# Tuning a nanobody against a protein-tyrosine-phosphatase

The target is a protein-tyrosine-phosphatase from Acidihalobacter.

Target sequence: MPYKRPARVLFVATDTAAADIGARAARLGAGWIEPRAALAPPQATALAWADLVVSLDQDARDTLPPLPPIARHVHWPPASATEREQRIRGMLGGLRLLSRIEEDTA

Starting nanobody, numbered sequentially along the chain: EVQLVESGGGLVQAGGSLRLFCAASGFTLGDYKVAWLRQAPGKRREWVALITKGGKPVYADSVKDRFTISRDNAKNTVSLQMNSLKPEDTAIYFCAREKYNNRWLWGQGTQVTVSS

Predicted starting complex, target first:
């Protein structure tokens, strides 16, 4: 079986929220995700790197260019710290489930 | 029927200019973020420029200062003015309208060929 690398997740915001959320995701998701943070609009190299891009405010959403076809985008509207942590935990649970499914059907 | 159609492509000498158009039918293009992408032979499709719903342009570094994206809501179009063209700009150029979650409505593309 080929090794599965951590999911590359780019958090994008117009302020420092992306760095804070990225640091939390790194602690909670060690081994499952490799998070990065960028100010909107992100550079093309960051977009090419990412498997998943998460926009954290409307301006970040609005200036986000098309991603490579295999990449996905999700928008997280501004939210409390508790809600953001629950979103990170939900994202990690989904990644773990998909990894098991791919192993079973590969 | 909802669709995008690109036009304005062709053969041009290096240093020359072209203007591409993206025309929408079946919907109001001014309500959407619109992007131009290109695909050169043997390369992956790459974004070139986008214009937000509010009219803010964003450019890839490789075309910044040479290309200008704009919209004309009266004509229901978005255009890409391409100046100082180089042979490496040779590609099929696609217009795309945002939907959601990295899903886009695509046009069929228009060929741009820049000769030395």
């Amino acid at each position: 079986m080929p090794y599965k690398r951590p999911a590359r997740v780019l958090f994008v915001a117009t302020d420092t929220a992306a760095a804070d959320i990225g640091a939390r995701a790194a602690r909670l998701g060690a081994g499952w995700i490799e998070p990065r943070a960028a100010l909107a609009p992100p550079q093309a190299t960051a977009l090419a790197w990412a498997d998943l891009v998460v926009s954290l405010d409307q301006d970040a959403r609005d200036t986000l260019p098309p991603l490579p076809p295999i990449a996905r985008h999700v928008h997280w509207p501004p939210a409390s710290a508790t809600e953001r942590e629950q979103r990170i935990r939900g994202m990690l649970g989904g990644l773990r489930l998909l990894s098991r499914i791919e192993e079973d059907t590969a | 029927e909802v669709q995008l159609v690109e036009s304005g492509g062709g053969l041009v000498q290096a240093g020359g200019s072209l203007r591409l158009f993206c025309a929408a039918s079946g919907f109001t293009l001014g309500d959407y973020k619109v992007a131009w992408l290109r695909q050169a032979p043997g390369k992956r499709r790459e974004w070139v420029a986008l214009i937000t719903k509010g009219g803010k342009p964003v450019y890839a570094d490789s075309v910044k200062d040479r290309f200008t994206i704009s919209r004309d809501n009266a004509k229901n179009t978005v255009s890409l003015q391409m100046n100082s063209l180089k042979p490496e700009d040779t590609a099929i150029y696609f217009c795309a309208r945002e939907k959601y979650n990295n899903r886009w409505l695509w046009g069929q593309g228009t060929q741009v060929t820049v000769s030395s």

Every structure and binding outcome here is predicted by computer, not measured.

1. What happens if the binder takes Lys33 to Ser and Leu50 to Gln? Lys33 hydrogen-bonds to the target's backbone at Arg61, Asp62 and Leu64, while Leu50 rests on its Thr63 and Pro65. The pair is predicted to weaken binding greatly. No reliable pose emerges, perhaps because serine cannot match lysine's reach and glutamine makes a greasy contact polar.

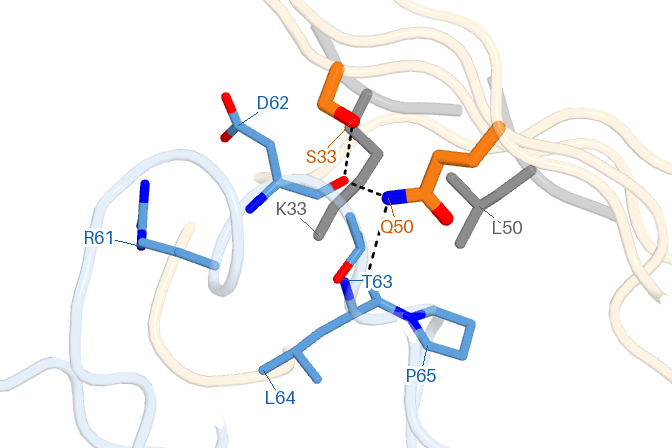
Lys33 to Ser and Leu50 to Gln beside target Arg61 through Pro65, with old side chains gray, new ones orange and target residues blue. Only one of the repeated predictions is pictured each time, with dashes for its possible hydrogen bonds; the text counts only contacts that most of the models share.

2. How about Leu50 to Phe, against target Thr63 and Pro65, with Asn101 to Arg, replacing a bond to the target's His73 backbone? Predicted binding weakens. The ring adds target Leu64, but binder Lys56 and Val58 leave Thr63, and Arg101 only grazes His73 and Val74. Crowding or the lost bond could be responsible.

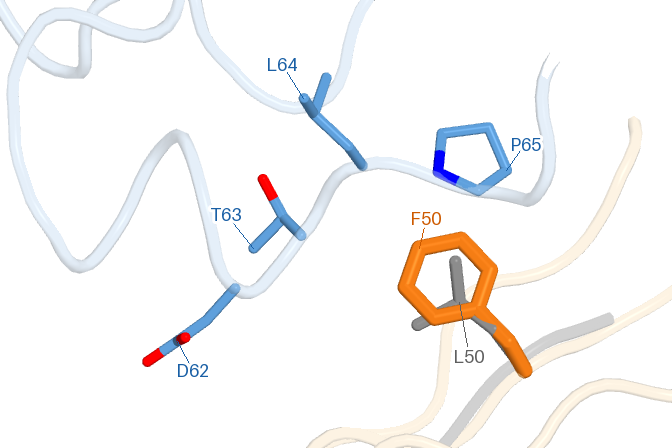
Leu50 to Phe beside target Asp62 through Pro65.

3. What follows from Val58 to Trp and Asn102 to Ser? Val58 touches target Pro41 and Thr63, and Asn102 bonds to the target backbone at Leu67, Pro68 and Ala71. This variant is predicted to weaken binding. Trp58 keeps valine's partners, while Ser102 bonds to target His73 instead, so the missing backbone bonds are a plausible cost.

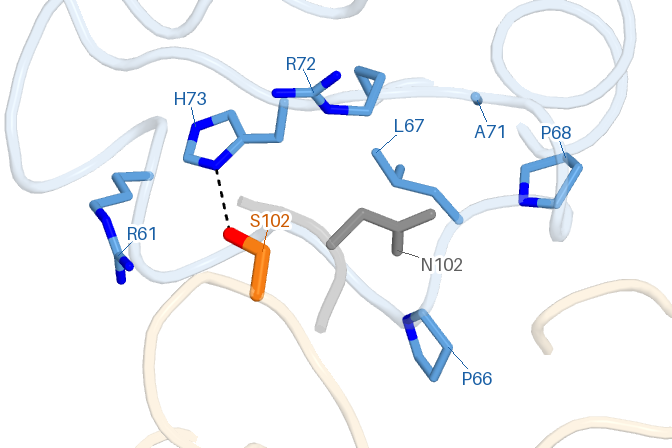
Asn102 to Ser, with target Leu67, Pro68, Ala71 and His73.

4. How does the binder respond to Lys33 to Tyr and Ala35 to Phe? The lysine bonds to the target backbone around Asp62, and the alanine meets target Pro66. Modelled binding weakens sharply, leaving no dependable pose. Tyrosine cannot reproduce lysine's charged tip, and phenylalanine may be too large for alanine's space.

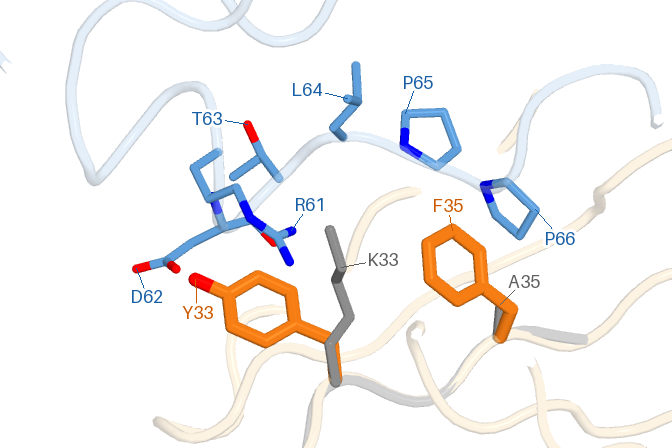
Lys33 to Tyr and Ala35 to Phe laid onto the earlier design's pose, beside target Arg61 through Pro66.

5. What comes of Leu50 to Asn, facing target Thr63 and Pro65, plus Glu98 to Asp, at a position without steady target contact? The swaps are predicted to weaken binding greatly. The binder cannot be placed with confidence. As with glutamine, a polar amide at 50 may suit the proline ring poorly, though neither is tested alone.

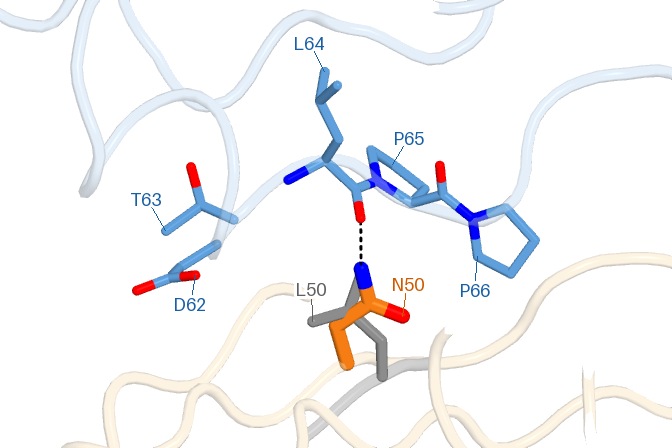
Leu50 to Asn beside target Asp62 through Pro66.

6. Where do Gly30 to Ser and Val58 to Ala lead? Gly30 has no lasting target contact, and Val58 lies against target Pro41 and Thr63. They are predicted to strengthen binding, and this variant replaces the start as the running best. Ser30 stays uninvolved and Ala58 keeps only Thr63, but binder Trp47 now meets target Pro41 and Ala44 and bonds to the Pro42 backbone. The framework may settle closer, although the same Trp47 contacts did not rescue variant 3.

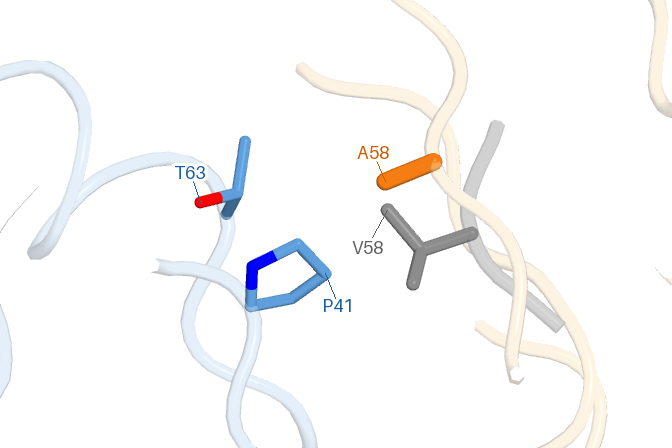
Val58 to Ala, with target Pro41 and Thr63.

7. What should we expect from Thr28 to Ile and Thr52 to Asn, when only Thr52 steadily touches the target, at Asp62? Predicted binding is much weaker than for the running best. Ile28 finds no partner, and Asn52 merely brushes target Asp62 and Thr63. These small changes do not explain so large a loss.

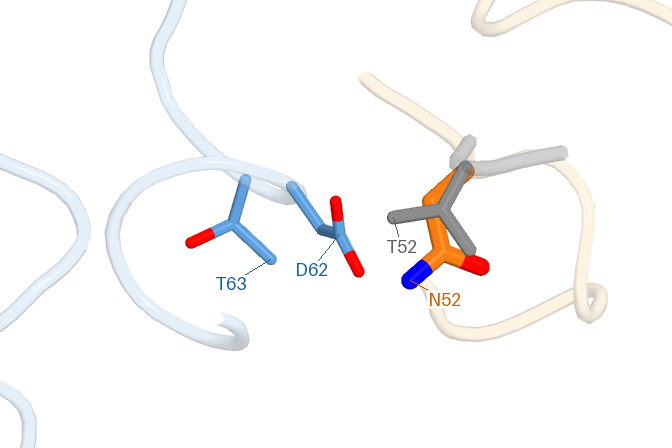
Thr52 to Asn, with target Asp62 and Thr63.

8. How do Leu50 to Ile and Asn102 to Gln fare? Leu50 covers target Thr63 and Pro65, while Asn102 now touches target Leu67 and bonds to its backbone. The pair is predicted to strengthen binding, and both swaps carry forward. Ile50 keeps Pro65, and Gln102 bonds to the backbone of both Pro65 and Leu67 while lying against Pro66 and Leu67. Its extra carbon probably gives the amide a better reach, though isoleucine may contribute too.

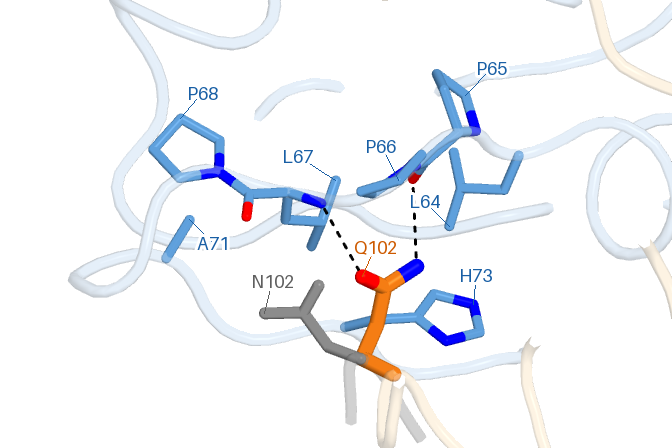
Asn102 to Gln, with target Pro65, Pro66 and Leu67.

9. What about Ala58 to Trp, beside target Pro41, with Gln102 to Leu, where the amide holds the target's Pro65 and Leu67 backbone? Computed binding weakens greatly. Trp58 touches Pro41 and Thr63, and Leu102 meets target Leu64, Leu67 and His73, but binder Ala35 loses target Pro66 and binder Asp61 loses target Gln43. Leucine's side chain cannot hydrogen-bond, and its greasy contacts seem a poor substitute.

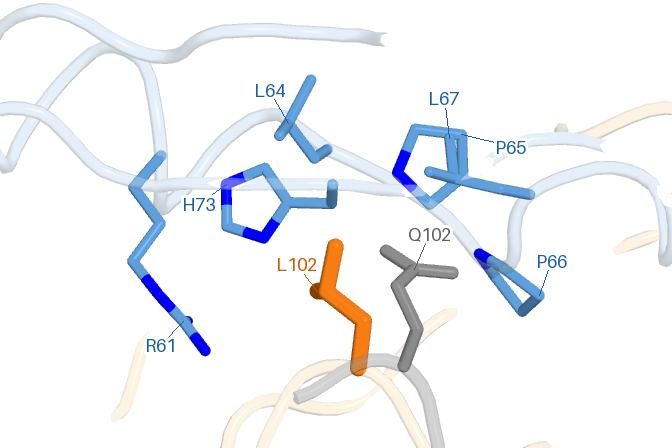
Gln102 to Leu, with target Leu64 through Leu67 and His73.

10. Which way does binding move with Ala58 to Phe and Asn101 to Asp? Ala58 touches target Pro41, and Asn101 now only skims target His73. This variant is predicted to strengthen binding and becomes the running best. Phe58 spans Pro41 and Thr63, Asp101 hydrogen-bonds to His73, and binder Lys33 and Trp104 add contacts with target Thr63 and Pro65, respectively. Both the broader ring and a carboxylate suited to histidine could help.

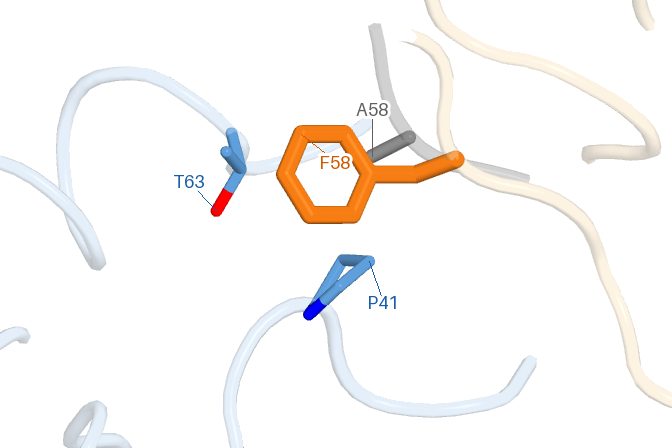
Ala58 to Phe, with target Pro41 and Thr63.

11. What if the charge moves along, through Asp101 to Asn and Gln102 to Glu? The old residues bond to target His73 and to the target backbone at Pro65 and Leu67, respectively. The move is predicted to weaken binding. Asn101 has no steady partner, while Glu102 bonds to His73 and forms a salt bridge with target Arg61. Glutamate cannot donate a hydrogen bond to backbone carbonyls, and its new pairings apparently fail to compensate.

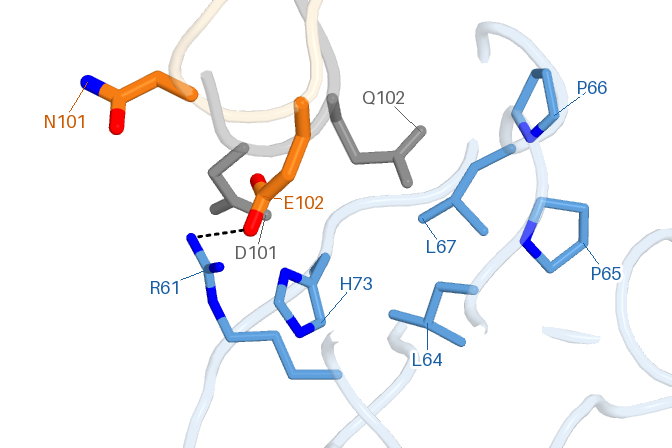
Asp101 to Asn and Gln102 to Glu, with target Arg61, Pro65, Leu67 and His73.

12. What do Thr52 to Ser and Trp104 to Tyr bring? Thr52 now just grazes target Asp62 and Thr63, while Trp104 lies on target Pro65 and Pro66. Binding is predicted to weaken. Ser52 makes no lasting contact, Tyr104 trades Pro65 for a bond to the target's Leu64 backbone, and binder Lys33 loses its bond to target Arg61. The larger tryptophan ring probably covers the prolines better.

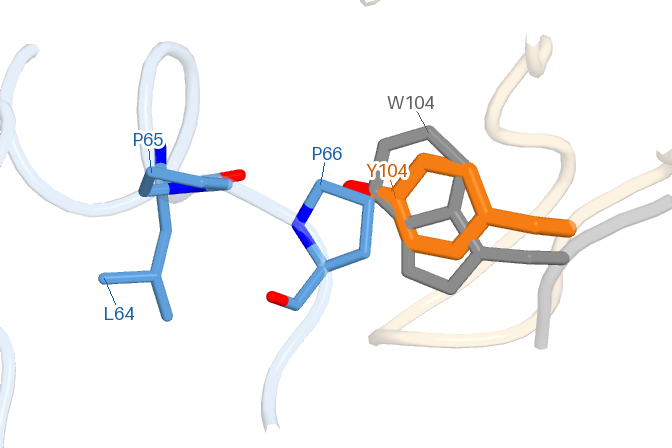
Trp104 to Tyr, with target Leu64, Pro65 and Pro66.

13. And Phe58 to His, over target Pro41 and Thr63, with Asp101 to Gln, replacing the partner of target His73? Predicted binding is about the same, so the running best stays. His58 keeps both contacts, while Gln101 only brushes target Arg61. Another flat ring seems acceptable at 58, and the His73 bond appears dispensable in this pairing.

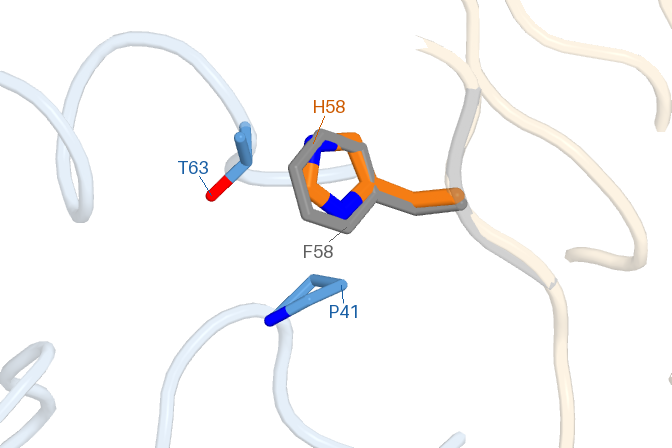
Phe58 to His, with target Pro41 and Thr63.

14. What is the effect of Phe58 to Leu and Gln102 to His? Phe58 covers target Pro41 and Thr63, and Gln102 holds the target backbone at Pro65 and Leu67. Together they are predicted to weaken binding greatly. Leu58 retains both partners, but His102 gives up the backbone for target His73, and binder Lys33 loses target Arg61 and Thr63. That points toward position 102, without isolating it.

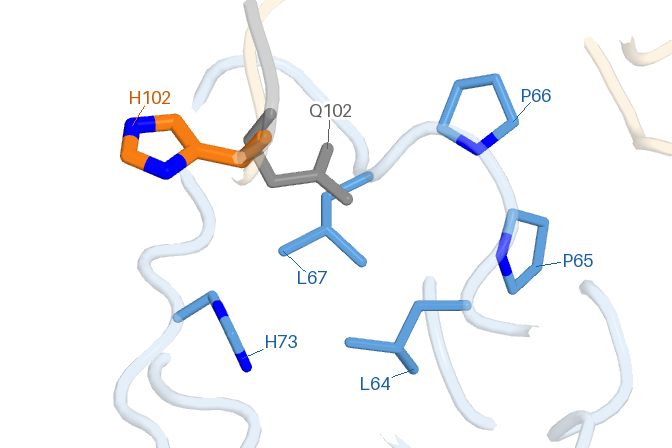
Gln102 to His, with target Pro65, Leu67 and His73.

15. How do Ala35 to Val, against target Pro66, and Thr52 to Ser, at the fringe of target Asp62 and Thr63, turn out? Modelled binding is essentially unchanged, and neither swap is kept. Val35 still meets Pro66, and Ser52 has no steady contact. Serine's apparent harmlessness here suggests that Trp104 to Tyr was the costly swap in variant 12.

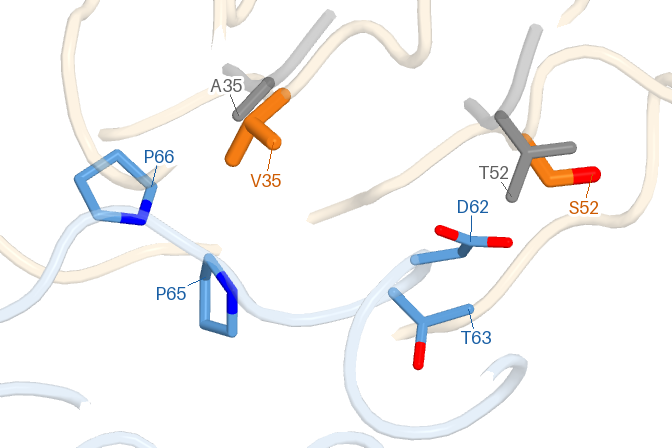
Ala35 to Val and Thr52 to Ser, with target Asp62, Thr63, Pro65 and Pro66.

16. What results from Asp101 to Tyr and Trp104 to Asp? Asp101 bonds to target His73, and Trp104 covers target Pro65 and Pro66. The variant is predicted to weaken binding severely. No trustworthy pose remains, plausibly because a small charged group cannot replace a broad ring against nonpolar prolines.

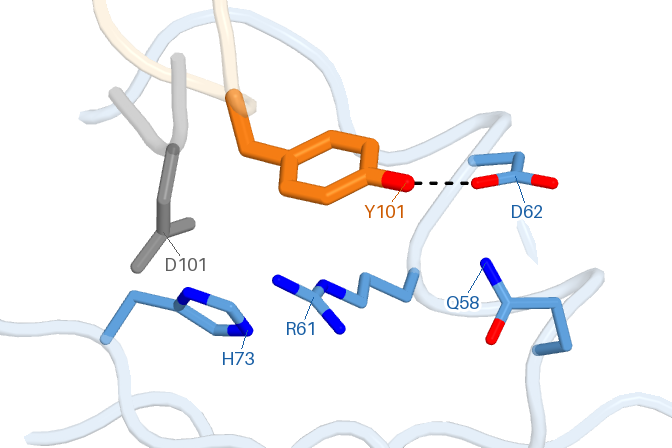
Asp101 to Tyr, with target Gln58, Arg61, Asp62 and His73.

17. What if Asp101 to Tyr, again at target His73, comes instead with Phe58 to Val, at target Pro41 and Thr63? Predicted binding weakens. Val58 keeps both partners, and Tyr101 touches target Arg61 and His73 and bonds to the backbone of His73 and His75. However, binder Lys33, Trp47 and Trp104 lose their contacts with target Thr63, Gln43 and Pro65, respectively. Gains at the edge may come at the expense of the central fit.

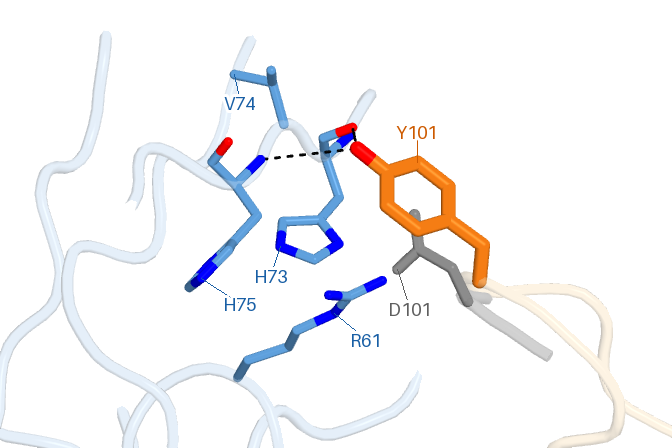
Asp101 to Tyr, with target Arg61, His73, Val74 and His75.

The best design overall is variant 10, predicted to bind far more strongly than the start. It carries Gly30 to Ser, Leu50 to Ile, Val58 to Phe (by way of Ala), Asn101 to Asp and Asn102 to Gln.

Final sequence: EVQLVESGGGLVQAGGSLRLFCAASGFTLSDYKVAWLRQAPGKRREWVAIITKGGKPFYADSVKDRFTISRDNAKNTVSLQMNSLKPEDTAIYFCAREKYDQRWLWGQGTQVTVSS

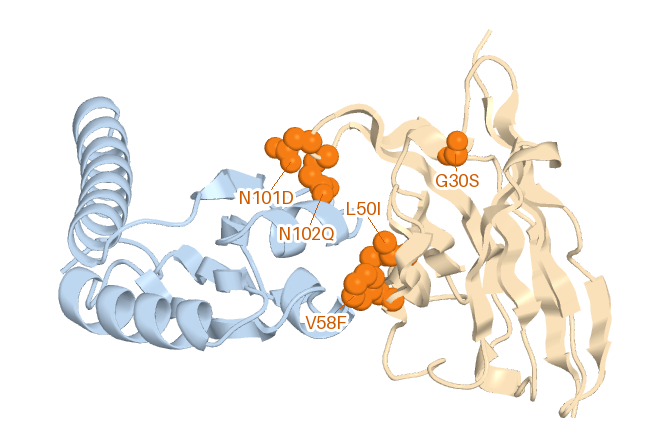
The whole final complex, with the target pale blue, the binder pale orange and side chains that differ from the start as orange spheres.

So what does this target want? The predictions favor a binder that hydrogen-bonds to the target's backbone between Arg61 and Leu67 while covering its Pro65 and Pro66. On the binder, that means lysine at 33 and glutamine at 102 as long hydrogen-bond donors, with isoleucine at 50, tryptophan at 104 and a small nonpolar residue at 35 against the prolines. Framework Leu37 and Trp106 add to that cover, and Trp47 extends it to the target's Pro41 through Ala44. Phenylalanine at binder position 58 with aspartate at 101 is favored, although histidine with glutamine does about as well.

The predictions disfavor replacing the binder's Lys33 or Trp104, putting an amide or a large ring at 50, and trading the backbone bonds of 102 for contact with target His73. Phenylalanine at 35, asparagine at 52 and arginine or tyrosine at 101 also warrant caution. Because the swaps come in pairs, each single-position preference remains an inference.